# An antibody Fv against a Methanosarcinales lipoate–protein ligase

The target was a lipoate–protein ligase from Methanosarcinales, or possibly one domain of it. The site combined a strand, two helical stretches and the loop between them.

Target sequence: MSRRIGLYKSRGGLIRCEVTLDRDRIRDIILSGDFFLYPEDALIHVTDALYGLSIRSREALVRAIENVYAEYGIISPGCEPADFVSAIRDAIKEENEGVTGEWMSGV

Starting Fv: VH: EVQLLESGGRLVQPGGSLTLSCAASGFTFSNYAMSWLRQAPGKGLEWVSGINWRNGRPYYAASVKGRFTISRDNSKNTLYLQMNSLTADDTAVYYCAKNGDDLEQFSYFDYWGQGTLVTVSS VL: DIQMTQSPSTLSASVGDRVNITCRASQSVLDDLAWYQQKPGKAPKFLMYKASNLNTGVPSRFSGSGSGTEFTLTISSLQPDDFATYYCQHTLIAPLTFGQGTKVEIK

A model of the two together, with the target as the first chain:
């Protein structure tokens, strides 16, 4: 399984995503960059919510991170759950075989 | 052969506590997310709680969040449900269920236990 | 949370009839939809996943269709063993909600 790298510049800093997929599911993921997350262990909770999750639904990925934000009271100035998903989608965009319109921006 | 065996269901008073256990065999338990489901008498199925394989991250239905705690012991191939602050609405048969695919957080349930009855009544 | 609604709640049919059971989701669940059969006093039996993929050993008279928000379970020629209650369930993201069930009864 090959590691893929994506980037997204949020208002609160650059988000870098390294992801490995098993078919359409996240096998492994590392989020890094210039963003700030509080409390100290927030990033661990975000990545734990993403392991084994399908990449087929942008909305489900965002919802998974939003639920973690609510559960742990996560604060991230200038960085939102959707910004992490944008980095994930940037990492996997060449992997999306067969349907370009499926992940069309702006829909 | 995959087998799931629930135990611990009994009569408890409102406000009481109870721990359910599910003994698992016939598959690599540590690779699968597991769930508890329930069915009140004469009612439909309800997903109650799930737990992933990696770090034991738990998930809960709104109806039980804050009152129930799911856990697992991979060395014993056992799934647990600690139930606190029980009410009459928690009266149900509780099922242990296995995700159909390994290394998935959310999946269909291909194997179910026989269920264990929890009754919450004065 | 995603709500799942089945119709009809109860269906009376004769052996040999074609039976359709509908399941609707309050928002898209893609094809992440499972079906189960349950007989009185027994645990649910897994029938199919991903809306249309039959579990091993399920008779070919069972089929499934749909995606997004509307799904159908079809029994092409009802047999005596098929009188039971049927449940749909989405498997997109927790909570993994079920439909309320459809009871198929002998006419």
């Amino acid at each position: 399984m090959s590691r893929r790298i994506g980037l997204y510049k949020s208002r609160g800093g650059l988000i870098r995503c390294e992801v490995t997929l098993d078919r359409d599911r996240i096998r492994d993921i590392i989020l890094s960059g210039d963003f700030f997350l509080y409390p100290e262990d927030a990033l661990i909770h975000v990545t734990d919510a993403l392991y084994g999750l399908s990449i087929r639904s942008r909305e489900a990925l965002v919802r998974a991170i939003e639920n973690v934000y609510a559960e742990y009271g996560i604060i991230s100035p200038g960085c939102e759950p959707a910004d992490f998903v944008s980095a994930i989608r940037d990492a996997i965009k060449e992997e999306n075989e067969g349907v370009t319109g499926e992940w069309m921006s702006g829909v | 052969e995959v087998q799931l065996l629930e135990s611990g269901g009994r009569l408890v008073q409102p406000g009481g506590s109870l721990t359910l256990s599910c003994a698992a065999s016939g598959f690599t338990f540590s690779n699968y997310a597991m769930s508890w489901l329930r069915q009140a008498p004469g009612k439909g199925l309800e997903w109650v709680s799930g737990i992933n394989w990696r770090n034991g991250r738990p998930y809960y239905a709104a109806s039980v969040k804050g009152r129930f705690t799911i856990s697992r012991d991979n060395s014993k191939n056992t799934l647990y449900l600690q139930m606190n602050s029980l009410t009459a609405d928690d009266t149900a048969v509780y099922y242990c269920a296995k995700n159909g695919d390994d290394l998935e957080q959310f999946s269909y349930f291909d194997y179910w236990g026989q269920g264990t009855l929890v009754t919450v009544s004065s | 949370d995603i709500q799942m609604t089945q119709s009809p709640s109860t269906l009376s049919a004769s052996v040999g009839d074609r039976v359709n059971i509908t399941c609707r989701a309050s928002q898209s669940v893609l094809d992440d939809l499972a079906w189960y059969q349950q007989k009185p006093g027994k645990a649910p039996k897994f029938l199919m996943y991903k809306a249309s993929n039959l579990n091993t050993g399920v008779p070919s008279r069972f089929s499934g269709s749909g995606s997004g928000t509307e799904f159908t379970l079809t029994i092409s020629s009802l047999q005596p063993d098929d009188f039971a209650t049927y449940y749909c369930q989405h498997t997109l993201i927790a909570p993994l909600t079920f439909g309320q069930g459809t009871k198929v009864e002998i006419k």

Every structure and every shift in binding described here came from computation, not from experiment. H: and L: mark the antibody's heavy and light chains, each numbered sequentially, and residues without a prefix belong to the target.

At the start, CDR-H2 lay along Asp48 to Gly52 and reached Glu71, while CDR-H3 spanned Arg25 and the same segment. CDR-L1 faced Arg56, and CDR-L3 rested on the helix carrying Ala60. Each step was compared with the current lead, initially this design.

## The edges at Tyr51 and Arg56

The first step changed H:Arg54 to Tyr in CDR-H2, where the arginine had lain against Tyr51 and hydrogen-bonded to it. Predicted affinity was much lower. No reliable pose emerged, so any reason is tentative, but a rigid, neutral ring may be a poor substitute for a flexible cation near Asp48.

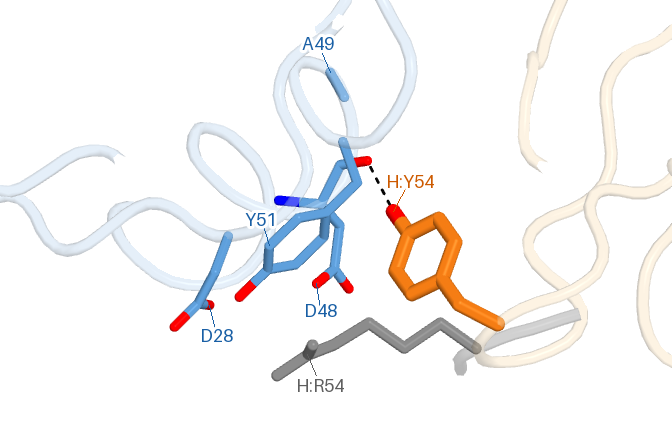
H:Arg54 to Tyr beside Asp48, Ala49 and Tyr51, with the old side chain gray, the new one orange and target residues blue. Throughout, dashed lines are the polar contacts of just the one model drawn; the text goes by what most predictions agree on, which may be fewer bonds.

In CDR-L1, L:Leu30 rested on Arg56 and Ser57, and the next step took L:Leu30 to Thr. The variant ranked about level with the lead, which stayed in place. Threonine only grazed those residues and Gly106, suggesting that the leucine's packing had contributed little.

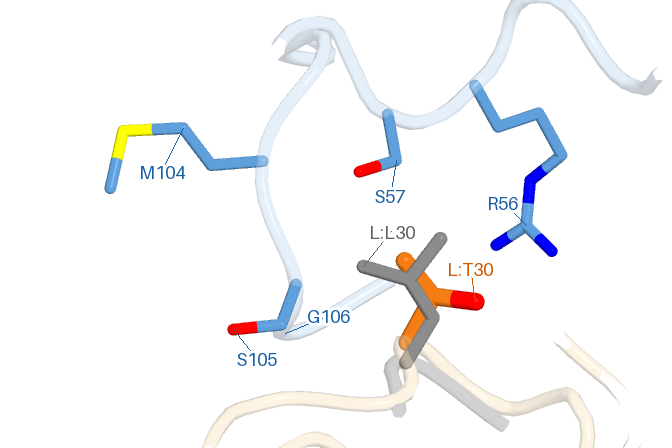
L:Leu30 to Thr near Arg56, Ser57 and Gly106.

## Around the strand and the Asp48 helix

H:Leu103 to Ala, in CDR-H3, came with L:Leu96 to Met. The former leucine brushed Arg27 and Gly52, and the latter had no lasting target contact. The modelled interaction got weaker. Neither new residue held on to the target, and although H:Arg54 gained a hydrogen bond to the Arg27 backbone, H:Gln105 lost its bonds to the backbone of Asp48 and Gly52. The damage was probably indirect.

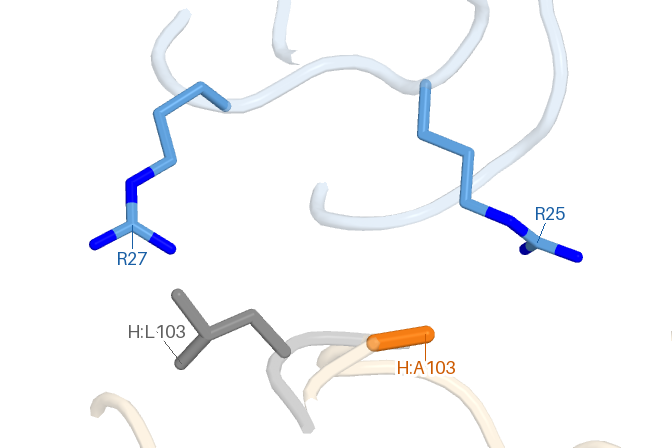
H:Leu103 to Ala near Arg25 and Arg27.

Next came H:Asn52 to Arg with H:Asp102 to Ser. The CDR-H2 asparagine just reached Asp48, while the CDR-H3 aspartate made no steady contact. This was a far poorer predicted binder. The arginine formed a salt bridge and a hydrogen bond with Asp48, but H:Asn55, H:Arg57 and H:Gln105 each lost a contact with Asp48 or Ala49. A large side chain may have displaced its neighbours, though the serine, still off the target, could have contributed.

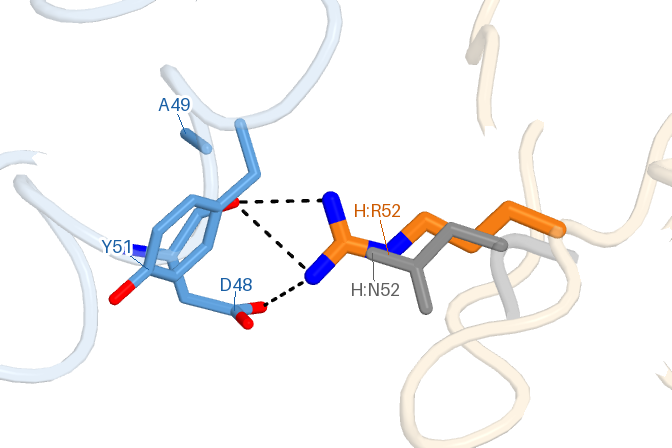
H:Asn52 to Arg beside Asp48, Ala49 and Tyr51.

## Across both chains

H:Phe106 to Ile and L:Asp32 to Trp altered a CDR-H3 ring that sat on Leu53 and a CDR-L1 carboxylate paired with Arg56. The design ranked lower. Isoleucine lost touch with the target, tryptophan settled against Arg25 and Ser54, and H:Glu104 gave up its salt bridge to Arg25. The new packing apparently could not repay the lost hydrophobic and ionic contacts.

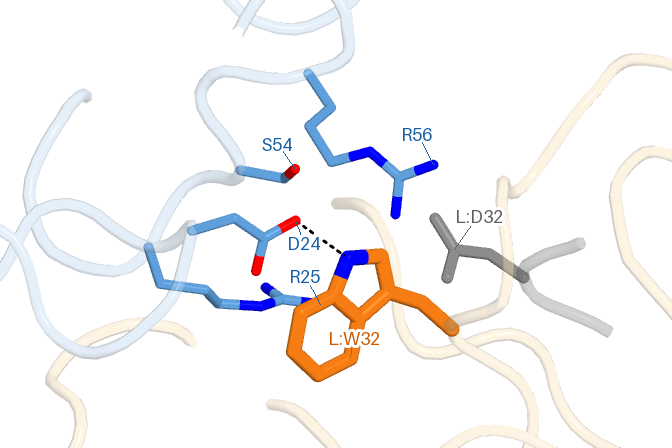
L:Asp32 to Trp among Asp24, Arg25, Ser54 and Arg56.

Another step combined H:Asn55 to Ala with L:Leu92 to Ser. The asparagine had hydrogen-bonded to Asp48, and the CDR-L3 leucine had covered Ala60. Together they were expected to hurt. Both smaller residues only skimmed their partners, and H:Gln105 lost its bond to the Asp48 backbone, so either truncation could have loosened the fit.

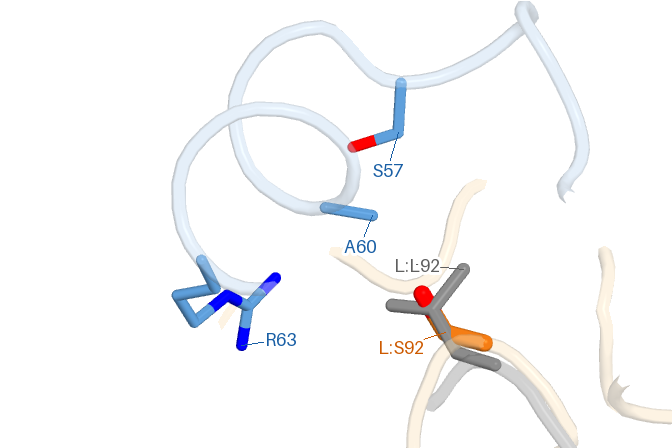
L:Leu92 to Ser near Ser57, Ala60 and Arg63.

H:Arg57 lay across Asp48 and Ala49 and formed a salt bridge with Glu71, while L:Asp32 paired with Arg56. With H:Arg57 to Gly and L:Asp32 to Asn, predicted affinity was far lower. The complex had no dependable pose. Removing a charge pair from each chain was a plausible cause, but their shares could not be separated.

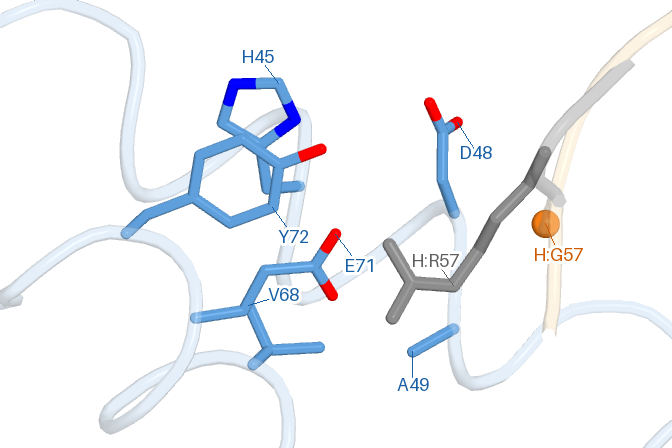
H:Arg57 to Gly, overlaid on the earlier design's pose, near Asp48, Ala49 and Glu71.

H:Glu104 to Gln was then paired with L:Leu30 to Asp. The glutamate had a salt bridge to Arg25, and the leucine lay on Arg56 and Ser57. The modelled interaction became much weaker, and the Fv could not be placed with confidence. Neutralizing the partner of Arg25 may have been costly, as may adding a third consecutive aspartate to CDR-L1.

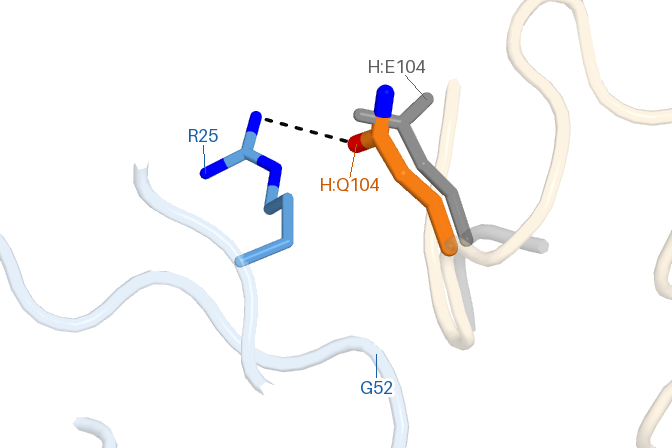
H:Glu104 to Gln near Arg25 and Gly52.

H:Leu103 to Lys and L:Leu92 to Trp replaced one leucine at the fringe of Arg27 and Gly52 and another against Ala60. The variant ranked far lower. Without a trustworthy pose I could only infer that lysine was repelled by the strand's arginines, or that tryptophan was too large for the helix face.

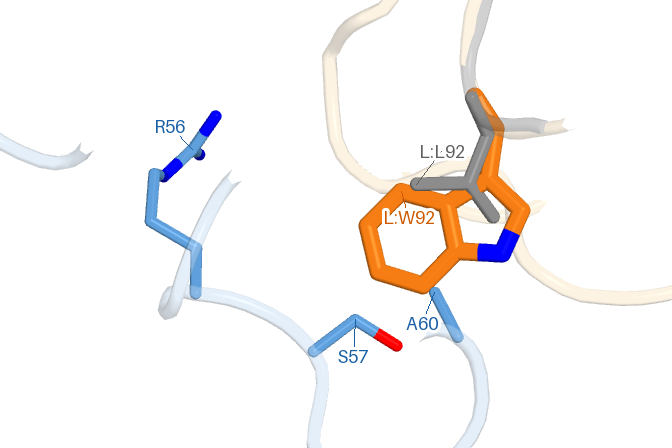
L:Leu92 to Trp, overlaid on the earlier design's pose, near Arg56, Ser57 and Ala60.

## CDR-L1 opposite Arg56

L:Asp31 to Glu lengthened a side chain that formed a salt bridge with Arg56. Predicted affinity was lower. The bridge survived, yet H:Gln105 lost its packing and backbone hydrogen bond with Gly52. The extra methylene may have shifted the whole Fv, so that charge alone was not enough.

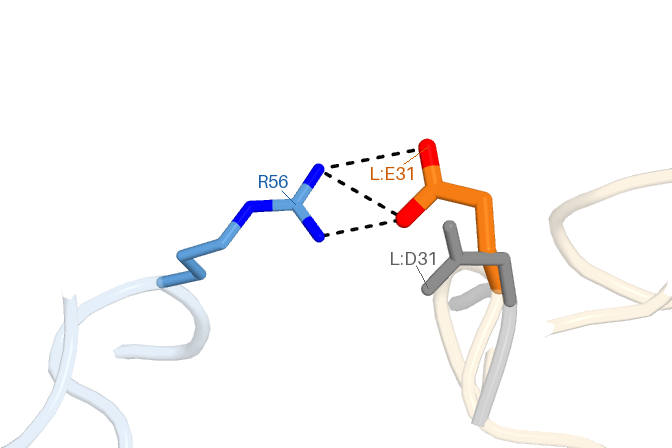
L:Asp31 to Glu facing Arg56.

The same partner of Arg56 was changed in the following step, L:Asp31 to Ile. This gave a much poorer predicted binder, with no well-defined pose. Isoleucine cannot pair with a guanidinium group, and the two results together suggested that both the charge and the short reach of aspartate mattered.

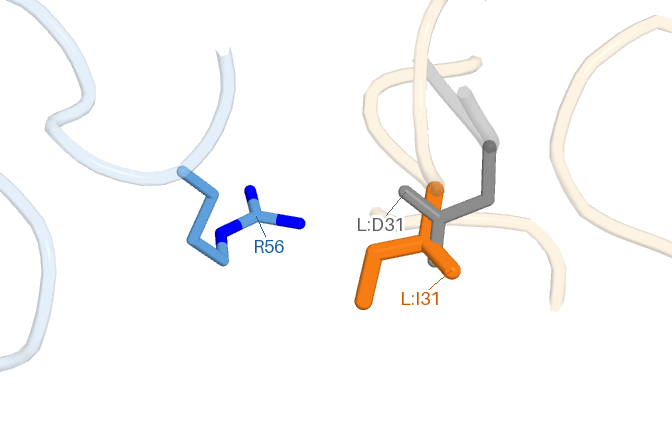
L:Asp31 to Ile facing Arg56.

## Gly52 and the neighbouring loops

H:Trp53 to Thr removed a CDR-H2 indole that lay on Gly52. The replacement was expected to hurt. Threonine made no persistent contact, and H:Arg54, H:Arg57 and H:Gln105 lost interactions with Tyr51, Ala49 and Gly52 respectively. Glycine leaves the backbone exposed to a flat ring, which probably also steadied the surrounding residues.

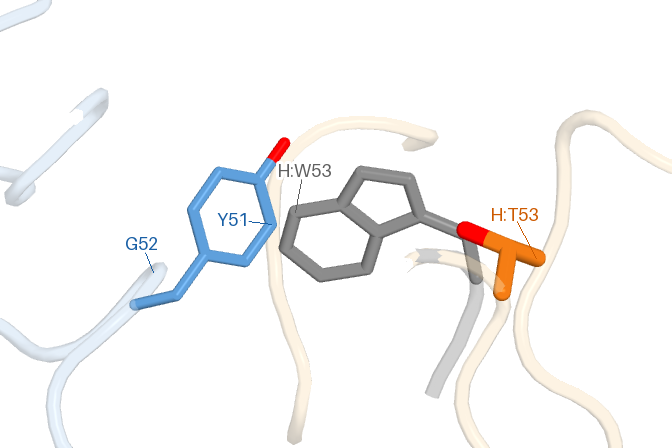
H:Trp53 to Thr beside Tyr51 and Gly52.

H:Asp102 to Pro was tried together with L:Leu30 to Thr. The aspartate had no regular target contact, and the leucine touched Arg56 and Ser57. Predicted affinity was higher, and this design became the current lead. Proline also stayed off the target, threonine leaned on Arg56, and H:Asn52 gained a hydrogen bond to Asp48. Since the threonine alone had been neutral, proline was the likelier source, perhaps by stiffening CDR-H3, though the two may have cooperated.

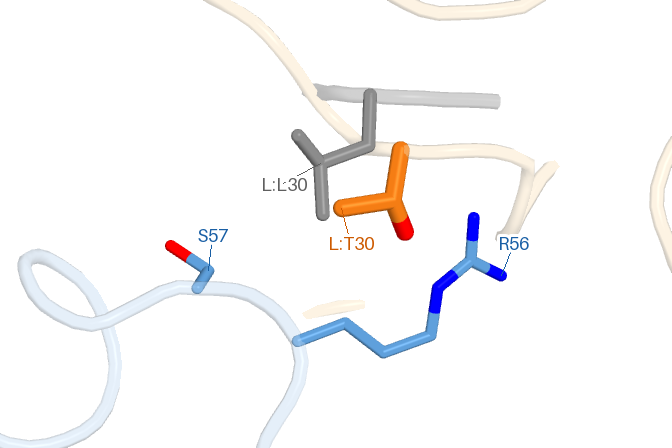
L:Leu30 to Thr beside Arg56 and Ser57.

## CDR-H3 against the strand

In this lead, H:Glu104 lay against Arg25 without a salt bridge. On changing H:Glu104 to Asp, the modelled interaction got stronger, and the replacement was carried forward. Aspartate kept the packing and bridged to both Arg25 and Arg27. The shorter side chain seemed to hold its carboxylate where both arginines could share it.

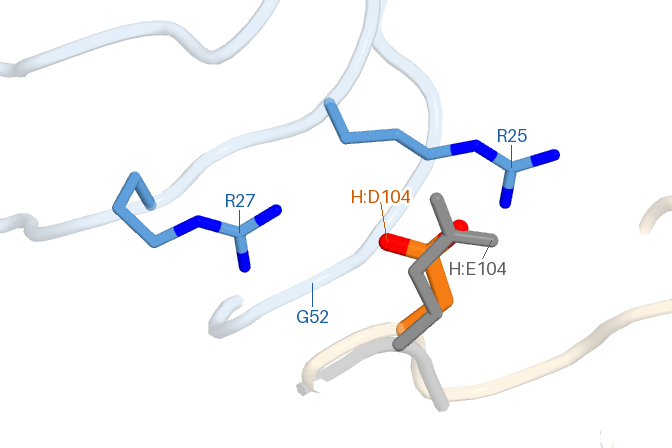
H:Glu104 to Asp near Arg25, Arg27 and Gly52.

H:Leu103 now rested on Arg27, with a backbone hydrogen bond to it, and H:Leu103 to Ala was tested alone. Predicted affinity was essentially unchanged, so the lead kept leucine. Alanine merely grazed Gly52, implying that the Arg27 contacts here were dispensable. That cast suspicion on L:Met96 in the earlier pairing, although the background had since changed.

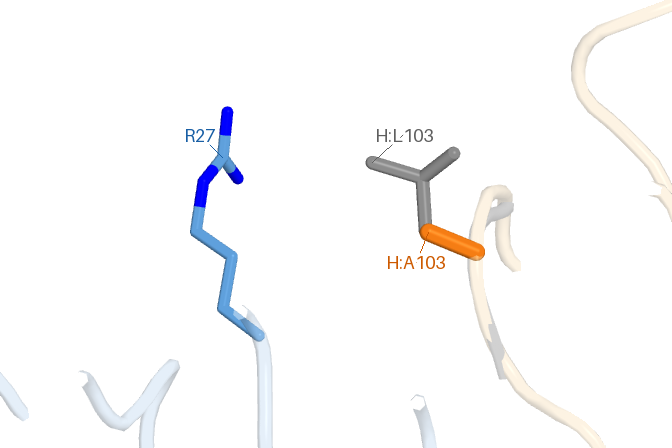
H:Leu103 to Ala beside Arg27.

## Asp48, Tyr51 and the Arg56 edge

H:Asn52 to Gln extended a residue that, in the current lead, only lightly touched Asp48. The variant ranked lower. Glutamine brushed Asp48 and Tyr51, while H:Arg54 lost its hydrogen bond to Tyr51 and H:Asn55 its packing on Asp48. H:Gln105 gained a bond to the Ala49 backbone, but as with arginine, extra length appeared to disturb the neighbours.

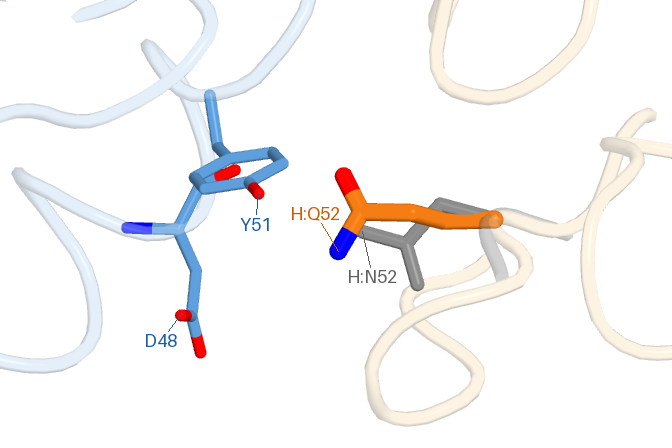
H:Asn52 to Gln near Asp48 and Tyr51.

H:Arg54 to Lys came with H:Asn55 to Tyr. The arginine had a salt bridge to Asp48 as well as packing and a hydrogen bond with Tyr51, and the asparagine sat hydrogen-bonded against Asp48. The result was a better predicted binder and took over as lead. Lysine kept only the packing on Tyr51, while tyrosine covered both Asp48 and Tyr51 and bonded to Asp48 through its backbone. H:Asn52 and H:Arg57 also gained hydrogen bonds to Asp48. The loop probably seated more closely, though neither replacement was tested alone.

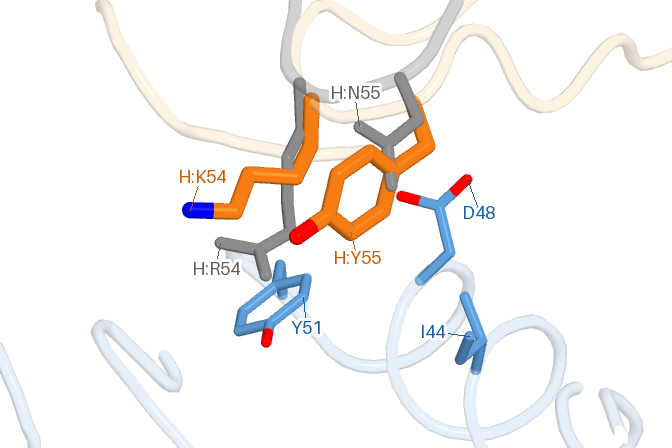
H:Arg54 to Lys and H:Asn55 to Tyr near Ile44, Asp48 and Tyr51.

H:Asn52 to Tyr was combined with L:Thr30 to Trp. The asparagine now hydrogen-bonded to both the side chain and backbone of Asp48, and the threonine touched Arg56. The modelled interaction got far weaker. Tyrosine lay on Tyr51 instead, tryptophan stayed on Arg56, and H:Tyr55 and H:Arg57 lost their backbone bonds to Asp48. Despite new H:Gln105 contacts, bulk at H:52 again seemed disruptive, although tryptophan may have shared the blame.

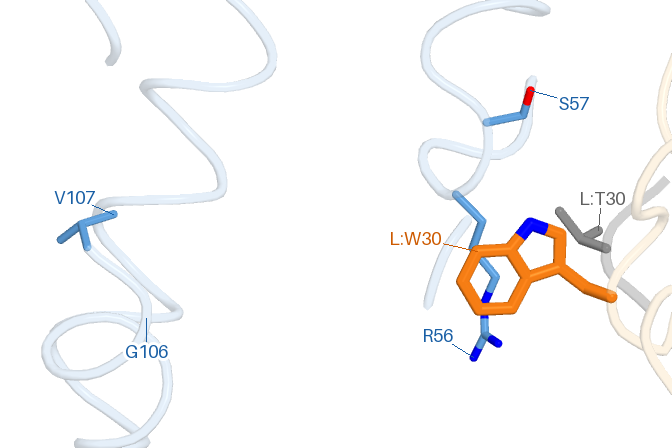
L:Thr30 to Trp near Arg56, Ser57, Gly106 and Val107.

## What the target wants from a binder

The best design carried H:Lys54, H:Tyr55, H:Pro102, H:Asp104 and L:Thr30. It ranked far higher than the starting Fv, with a confidently predicted interface.

Final Fv: VH: EVQLLESGGRLVQPGGSLTLSCAASGFTFSNYAMSWLRQAPGKGLEWVSGINWKYGRPYYAASVKGRFTISRDNSKNTLYLQMNSLTADDTAVYYCAKNGDPLDQFSYFDYWGQGTLVTVSS VL: DIQMTQSPSTLSASVGDRVNITCRASQSVTDDLAWYQQKPGKAPKFLMYKASNLNTGVPSRFSGSGSGTEFTLTISSLQPDDFATYYCQHTLIAPLTFGQGTKVEIK

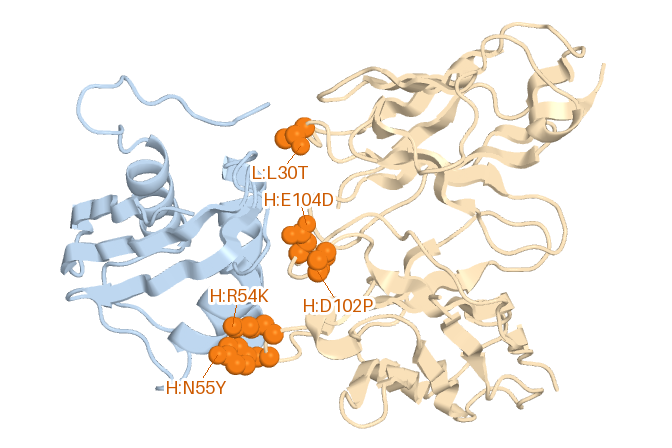
The final complex, with the target pale blue, the binder pale orange and side chains that differ from the start as orange spheres.

The predictions favored short carboxylates opposite the target's arginines: H:Asp104 for Arg25 and Arg27, and L:Asp31 for Arg56. Glutamate did less well at both positions. L:Asp32, finally paired with Arg25, and H:Arg57, paired with Glu71, also looked worth keeping, although they were only changed in combinations.

Around Asp48 and Tyr51, the models preferred a small polar H:Asn52, an aromatic H:Trp53, and the pairing of a flexible cation at H:54 with tyrosine at H:55. H:Gln105 was never replaced, but it bonded to the target's backbone from Asp48 to Gly52, and several poorer variants lost one or more of those bonds. H:Phe106 on Leu53, and L:Leu92 and L:Ile93 on the Ala60 helix, supplied hydrophobic cover. Proline at H:102 appeared to help indirectly, while H:103 tolerated alanine and L:30 threonine.

The predictions argued against enlarging H:52, shrinking H:53, putting tyrosine at H:54 or stripping the charges that faced the target. They also warned against accepting one attractive new contact at the expense of the hydrogen-bond network around Asp48.